Target: Type VII secretion system protein EssD-like domain-containing protein, from Bacillota
Target sequence: MKRNIEDLEDEVDETKENDDHFQSTYRLKENYEYEKNGYHYETDSKGRIKEASGVLHLGEGKRYGNHQLEAGHEDRKENDEGGHIIASRFEGSGKIDNLVAMDKGLNRNEYKALEESWVKDISEGKKVDVDIKMIYKGESERPDRFRISYRIENENGDVKYYSKTFRNGG
Starting nanobody, numbered sequentially along the chain: DVQLQESGGGLVQAGGSLRLSCAASGSLSDFFFTGWWRQAPGKEREFVARIFILGRTDLADSVKGRFTISIDSAENTLALQMNRLKPEDTAVYYCFAKKGREYWGQGTQVTVSS

Computed backbone of the complex, before any changes:
């Protein structure tokens, strides 16, 4: 398992997580709804995160290297990263309750570019609501694709709706 | 602190319709979801319907096909259209919103006569 300089700067979570939505340290409860750091999440019948939503807010989330490495479990591909569903820049959790196995190219390019556009929108005084769906194939714990819907409200109250789909290639 | 106020309850004949509304003191788009629960006499409060700001809805099996939930963003109101009402729909209906905390309205009585 590859570690990089950013992983070495991350905190290591040495305490057992007692949040109600955890089945164990790196596994979530099935068919469950939870809130973390101001965002709403749902898991499917296999404990996989299927949806995350909320109003984006700027901040800095903590990162936990041990959780990052566990994303995707046996279905993680060699070049995957523990990608944030809600980025740390929006105070997204650095634990497996907000991480999925994500292709490195997607995580660092297309997904990141969308996140950066949201940071800019929020910095300009706009409100951004998001709904991020992870779509799986079969029994895989690695998302096949991401369907992202978002709503941007300008300062004058005008609202626009957007949708993007990213394939989780690699 | 967010306040929720229901309106539109009343007495209606079986087979009739009612439209409930819920006004919020804060923007409905700030919640993860908003919705309706109901409580009949002697029973526990039960889920009826909810809506997420980006349009996803969930409805209880007992009301699917008869009830429709919606948000009017311009008026910042939540609505529940109730059609083909049955006596078993008689209950106090509560507006509900969730973001960390749960927010509840005072409730509005719906009575369906046979």
């Amino acid at each position: 398992m590859k570690r990089n300089i950013e992983d070495l700067e991350d905190e290591v979570d040495e305490t057992k997580e007692n949040d109600d939505h955890f089945q164990s340290t790196y596994r979530l409860k099935e068919n469950y709804e939870y809130e973390k750091n101001g965002y709403h999440y749902e898991t499917d019948s296999k404990g996989r995160i299927k949806e995350a939503s909320g109003v984006l807010h700027l901040g800095e989330g903590k990162r936990y290297g041990n959780h990052q490495l566990e994303a995707g479990h046996e279905d993680r591909k060699e070049n995957d990263e523990g990608g944030h569903i809600i980025a740390s820049r929006f105070e997204g959790s650095g634990k497996i309750d907000n991480l999925v196995a994500m292709d490195k190219g997607l995580n660092r390019n297309e997904y990141k570019a969308l996140e950066e556009s949201w940071v800019k929108d929020i910095s300009e005084g706009k409100k951004v609501d998001v709904d991020i769906k992870m779509i799986y194939k079969g029994e895989s714990e690695r998302p096949d694709r991401f369907r992202i819907s978002y709503r941007i409200e300008n300062e004058n109250g005008d609202v626009k709706y957007y949708s993007k789909t990213f394939r989780n290639g690699g | 602190d967010v306040q929720l106020q229901e309106s539109g309850g009343g007495l209606v004949q079986a087979g009739g319709s009612l439209r409930l509304s819920c006004a919020a003191s804060g923007s409905l788009s700030d919640f993860f979801f908003t919705g309706w629960w109901r409580q009949a006499p002697g029973k526990e409060r039960e889920f009826v319907a909810r809506i997420f700001i980006l349009g996803r809805t969930d409805l209880a099996d007992s009301v699917k096909g008869r009830f429709t939930i919606s948000i009017d963003s311009a008026e910042n109101t939540l609505a529940l259209q109730m059609n083909r009402l049955k006596p078993e729909d008689t209950a106090v209906y509560y507006c509900f919103a969730k973001k960390g905390r749960e927010y509840w309205g005072q409730g509005t009585q719906v009575t369906v006569s046979s």

The structures and the binding outcomes described here are all computed by a model; nothing has been measured in the laboratory.

## Trial 1: D30->S

The first candidate carries the mutation D30->S in CDR1 of the binder. It is predicted to be strongly harmful, so the starting design remains the parent. In the parent, binder D30 forms a salt bridge with target K127, a strand residue. Serine is polar but uncharged, so it cannot replace that ionic pairing, which is a likely reason for the drop. The model no longer settles on a reliable arrangement for the complex, so no new contacts can be read for S30.

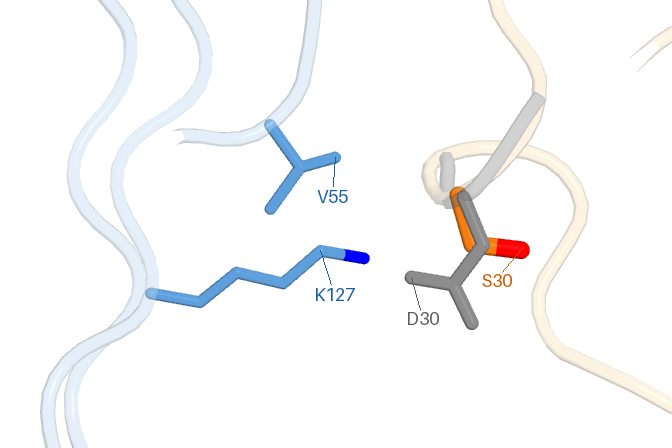
D30->S laid onto the parent's pose, with target residues V55 and K127; the old side chain is gray, the new one orange and the target blue. Each close-up shows one of several predicted models, with close polar atoms joined by dashes; a bond that most other predictions lack is treated as absent in the text.

## Trial 2: F33->Y

This candidate makes the mutation F33->Y, also in CDR1. Computed binding goes up, and Y33 is carried into the new parent. Binder F33 packs against target H40. Y33 keeps the aromatic ring and adds a hydroxyl, yet it makes only light contact with target H40 and E33. The added polarity may suit this charged and polar neighborhood, but the contacts alone do not account for the gain.

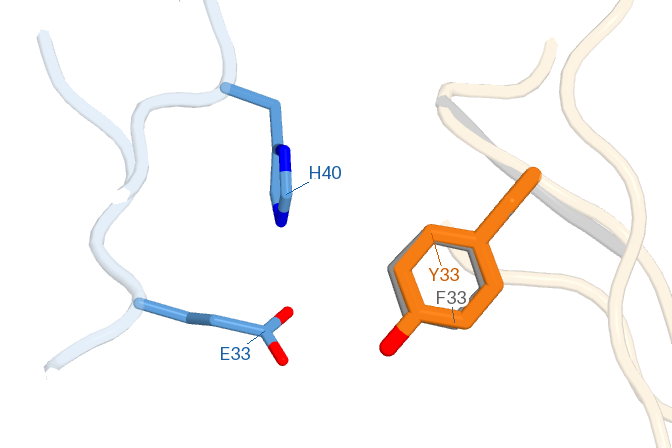
F33->Y beside target residues E33 and H40.

## Trial 3: L54->R

Here the mutation is L54->R, in CDR2. Predicted binding is far weaker, and the parent is unchanged. Binder L54 lies across a broad patch of the target made of V130, D131, S149, Y150, R151 and Y161. Arginine is longer and positively charged, and the model finds no dependable placement for it. Putting a charge where a nonpolar side chain was packed, with target R151 close by, probably costs more than nearby D131 can repay.

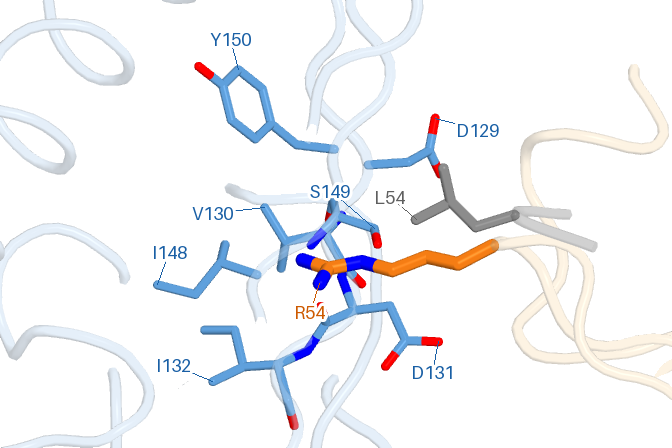
L54->R laid onto the parent's pose, with target residues D129, V130, D131, I132, I148, S149 and Y150.

## Trial 4: F32->N

The next candidate changes CDR1 again, with F32->N. The mutation is predicted to be helpful, and N32 joins Y33 in the parent. Binder F32 packs on target E35, G38, Y39 and H40. N32 covers less of that surface but forms an H-bond to E35 and another to the backbone of G38, while still packing on H40. A plausible reading is that a small polar side chain suits this edge of the target better than a large greasy ring.

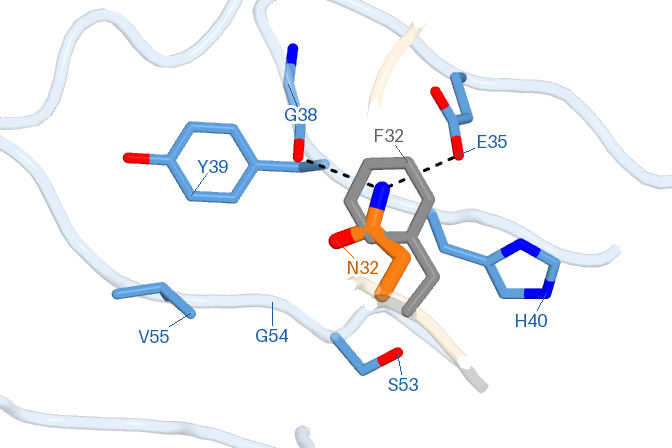
F32->N with target residues E35, G38, Y39, H40, S53, G54 and V55.

## Trial 5: L54->Y

This candidate returns to CDR2 with L54->Y. The mutation is expected to hurt badly, and the parent stays as it is. Binder L54 is packed against target V130, D131, Y150, R151 and Y161. With tyrosine in its place, the modelled complex loses its well-defined arrangement, so the new side chain's contacts are unknown. Tyrosine is larger and more polar than leucine, and the space here may not accommodate it.

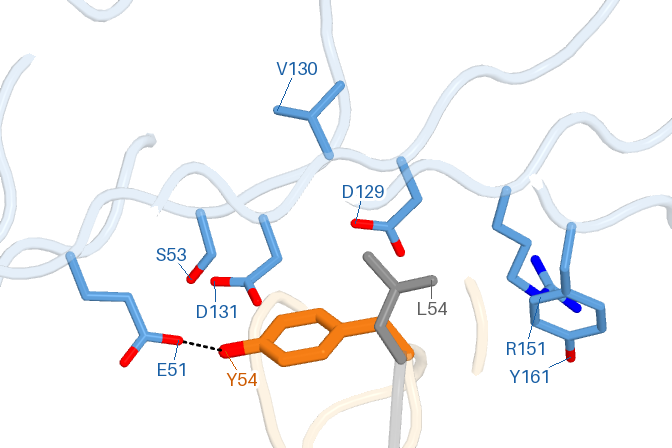
L54->Y with target residues E51, S53, D129, V130, D131, R151 and Y161.

## Trial 6: F52->M

The mutation is F52->M, in CDR2. Computed binding goes up, so M52 enters the parent alongside N32 and Y33. Both F52 and M52 pack on target H40, so the direct contact is much the same. The neighbors shift: the backbone of binder S29 gains an H-bond to target K127, and binder I53 now packs on target G54 and V55 but no longer on R151. Binder L54 also gives up its contact with target Y161. Methionine's flexibility may allow this resettling, though the contacts do not prove it.

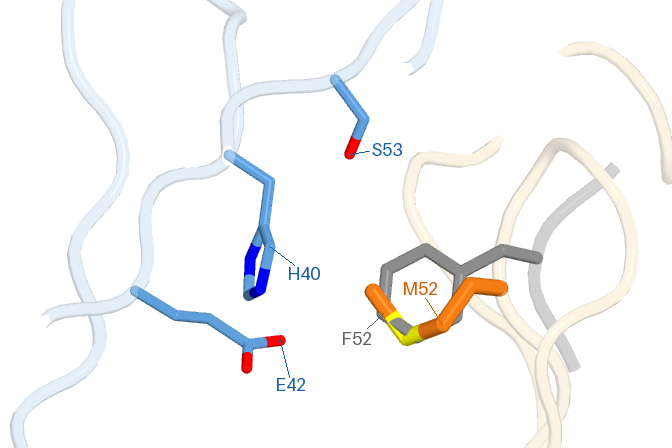
F52->M with target residues H40, E42 and S53.

## Trial 7: Y33->D

Position 33 in CDR1 changes again, this time with Y33->D. Predicted binding is far weaker, and Y33 stays in the parent. In the parent, binder Y33 packs on target H40. Aspartate has no ring to offer and brings a negative charge into an area that includes target E33, so repulsion is a reasonable suspect. The model gives no trustworthy pose from which to check this.

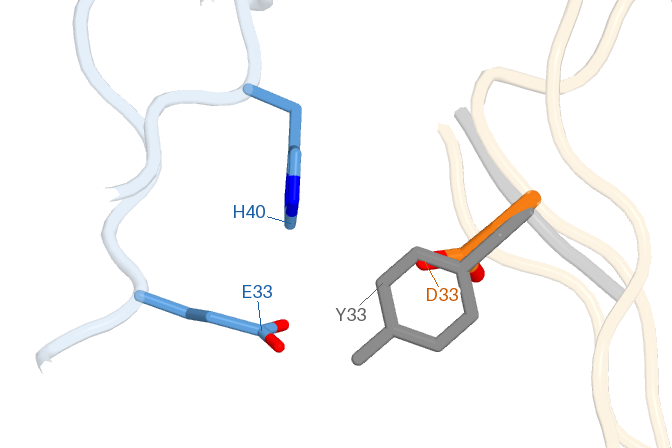
Y33->D with target residues E33 and H40.

## Trial 8: L54->V

This candidate tests a smaller nonpolar side chain in CDR2: L54->V. The mutation is predicted to be very harmful, and L54 is retained. In the current parent, binder L54 packs on target D129, V130, D131, S149, Y150 and R151. Valine is also nonpolar but shorter, so it probably cannot fill the same space. Again the complex is not modelled with confidence, and V54's own contacts cannot be listed.

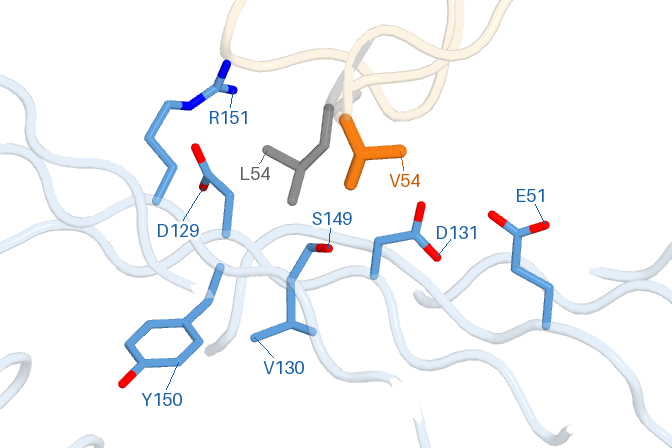
L54->V laid onto the parent's pose, with target residues E51, D129, V130, D131, S149, Y150 and R151.

## Trial 9: I53->P

Next door in CDR2, the mutation is I53->P. It is expected to hurt severely, and the parent does not change. Binder I53 packs on target G54, V55 and D129, and its backbone forms an H-bond to target R151. Proline is rigid and has no backbone N-H, so it may disturb both the local shape of the loop and that backbone contact. The model offers no reliable replacement arrangement.

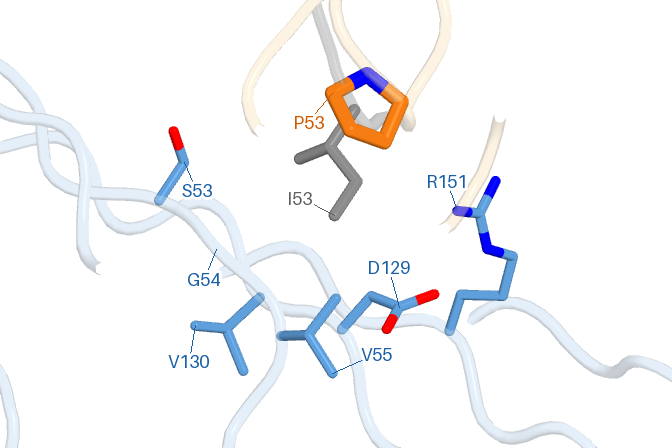
I53->P laid onto the parent's pose, with target residues S53, G54, V55, D129, V130 and R151.

## Trial 10: N32->F

This candidate puts the original residue back at position 32 in CDR1: N32->F. Computed binding goes down sharply, and N32 stays. The phenylalanine packs on target E35, G38, Y39, H40 and G54, a wider spread than asparagine manages, but both side-chain H-bonds, to E35 and to the backbone of G38, disappear. Binder M52 also loses its contact with target H40, and binder I53 its contact with V55. Greater nonpolar coverage apparently does not make up for the lost polar contacts.

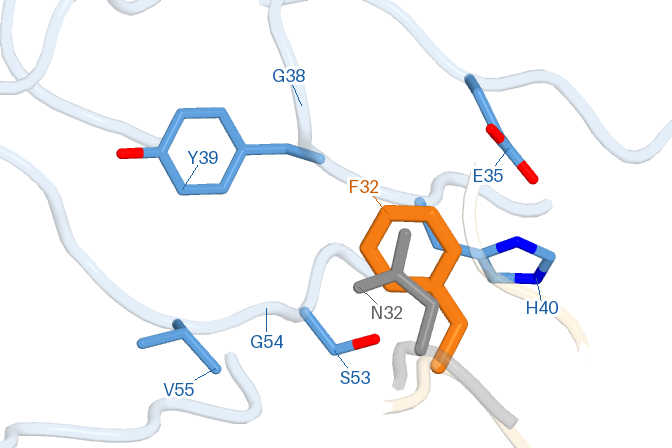
N32->F with target residues E35, G38, Y39, H40, S53, G54 and V55.

## Trial 11: N32->L

The same position now receives a nonpolar side chain without a ring: N32->L. Predicted binding is weaker, and the parent keeps N32. L32 packs on target E35, G38 and H40, but it cannot form the H-bonds that asparagine makes to E35 and the G38 backbone. Binder K98 also loses its packing against target E35. The likeliest explanation is again the missing side-chain polarity.

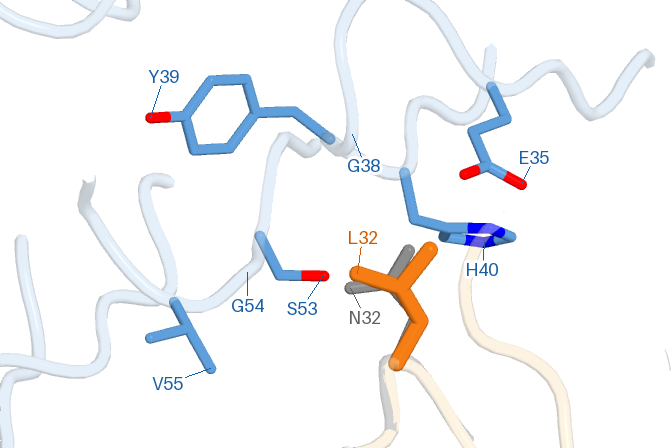
N32->L with target residues E35, G38, Y39, H40, S53, G54 and V55.

## Trial 12: R50->K

In CDR2, this candidate exchanges one positive side chain for another: R50->K. The mutation is predicted to be harmful, and R50 is kept. Both residues form salt bridges with target E33 and E42, so the direct pairing survives. However, binder K98 loses its salt bridge with target E35, and binder D58 comes close to the like-charged E33. These knock-on changes may explain the decline; charge alone is evidently not enough.

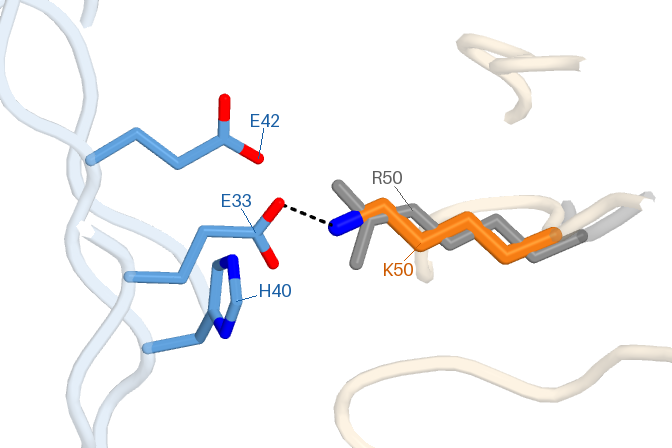
R50->K with target residues E33, H40 and E42.

## Trial 13: G100->H

The mutation is G100->H, in CDR3. Computed binding goes down, and the parent is unchanged. The backbone of binder G100 forms an H-bond to target E35, whereas H100 has no lasting contact with the target. Binder S29 also loses its side-chain H-bond to target K127. Histidine's bulk probably prevents the close backbone approach that glycine allows.

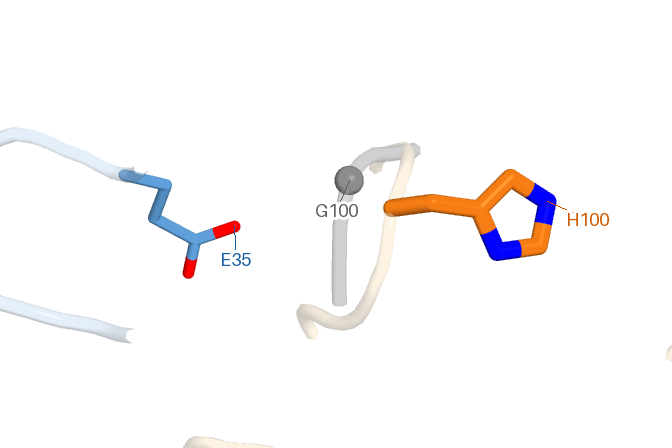
G100->H beside target residue E35.

## Trial 14: S29->I

This candidate makes the CDR1 mutation S29->I. Predicted binding is much weaker, so S29 stays in place. Binder S29 holds target K127 through both its backbone and its side chain. I29 loses both H-bonds and instead forms a backbone H-bond to target R151. Isoleucine has no polar side-chain group with which to hold K127, which probably contributes to the loss.

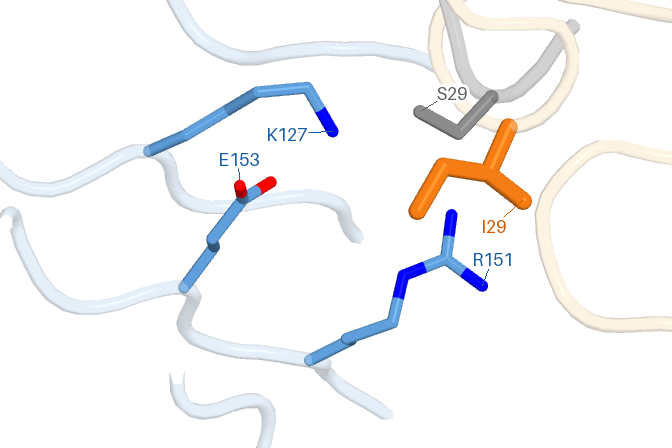
S29->I with target residues K127, R151 and E153.

## Trial 15: I53->V

The mutation is I53->V, in CDR2. It is expected to hurt, and the parent stands. V53 keeps the backbone H-bond to target R151 and still packs on G54 and D129, but it no longer reaches V55. The shorter side chain probably leaves that part of the contact unfilled.

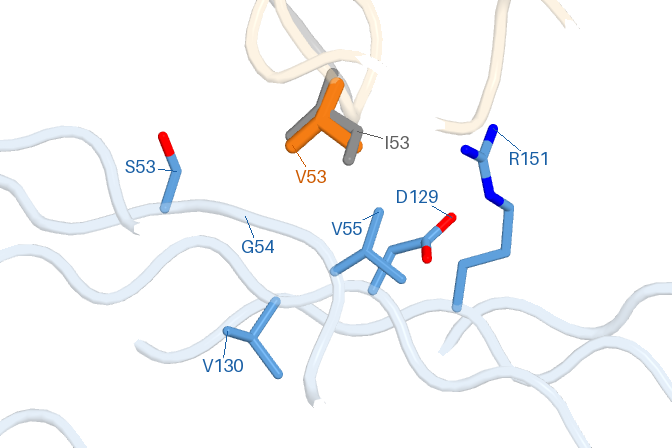
I53->V with target residues S53, G54, V55, D129, V130 and R151.

The best design overall is the parent that emerges from trial 6, carrying F32->N, F33->Y and F52->M. Its predicted binding is far stronger than that of the starting design.

Final sequence: DVQLQESGGGLVQAGGSLRLSCAASGSLSDFNYTGWWRQAPGKEREFVARIMILGRTDLADSVKGRFTISIDSAENTLALQMNRLKPEDTAVYYCFAKKGREYWGQGTQVTVSS

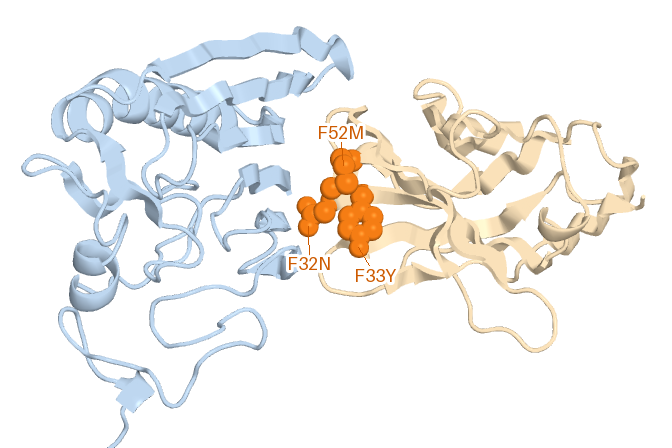
The whole final complex, with the target in pale blue, the binder in pale orange, and the side chains that differ from the start as orange spheres.

## What this target wants from a binder

The predictions favor a binder that matches charge at the polar edges of the site and fits a nonpolar side chain closely between them. On the charged side, D30 pairs with target K127, and R50 with E33 and E42. Serine fails at 30, and even lysine falls short at 50. R56 and K98 also form salt bridges, with E42 and E51 and with E35 respectively, but neither was varied.

Position 32 favors a small polar side chain that can H-bond near target E35 and G38; phenylalanine and leucine both do worse. Position 33 favors tyrosine over phenylalanine, and aspartate is best avoided. S29 is preferred to isoleucine beside K127, and G100 to histidine beside E35.

In CDR2, position 54 favors leucine over arginine, tyrosine and valine, which suggests a demand for both nonpolar character and the right size. Position 53 favors isoleucine: valine is weaker and proline much worse. Methionine is preferred to phenylalanine at 52, but that rests on a single comparison with no clear cause in the contacts.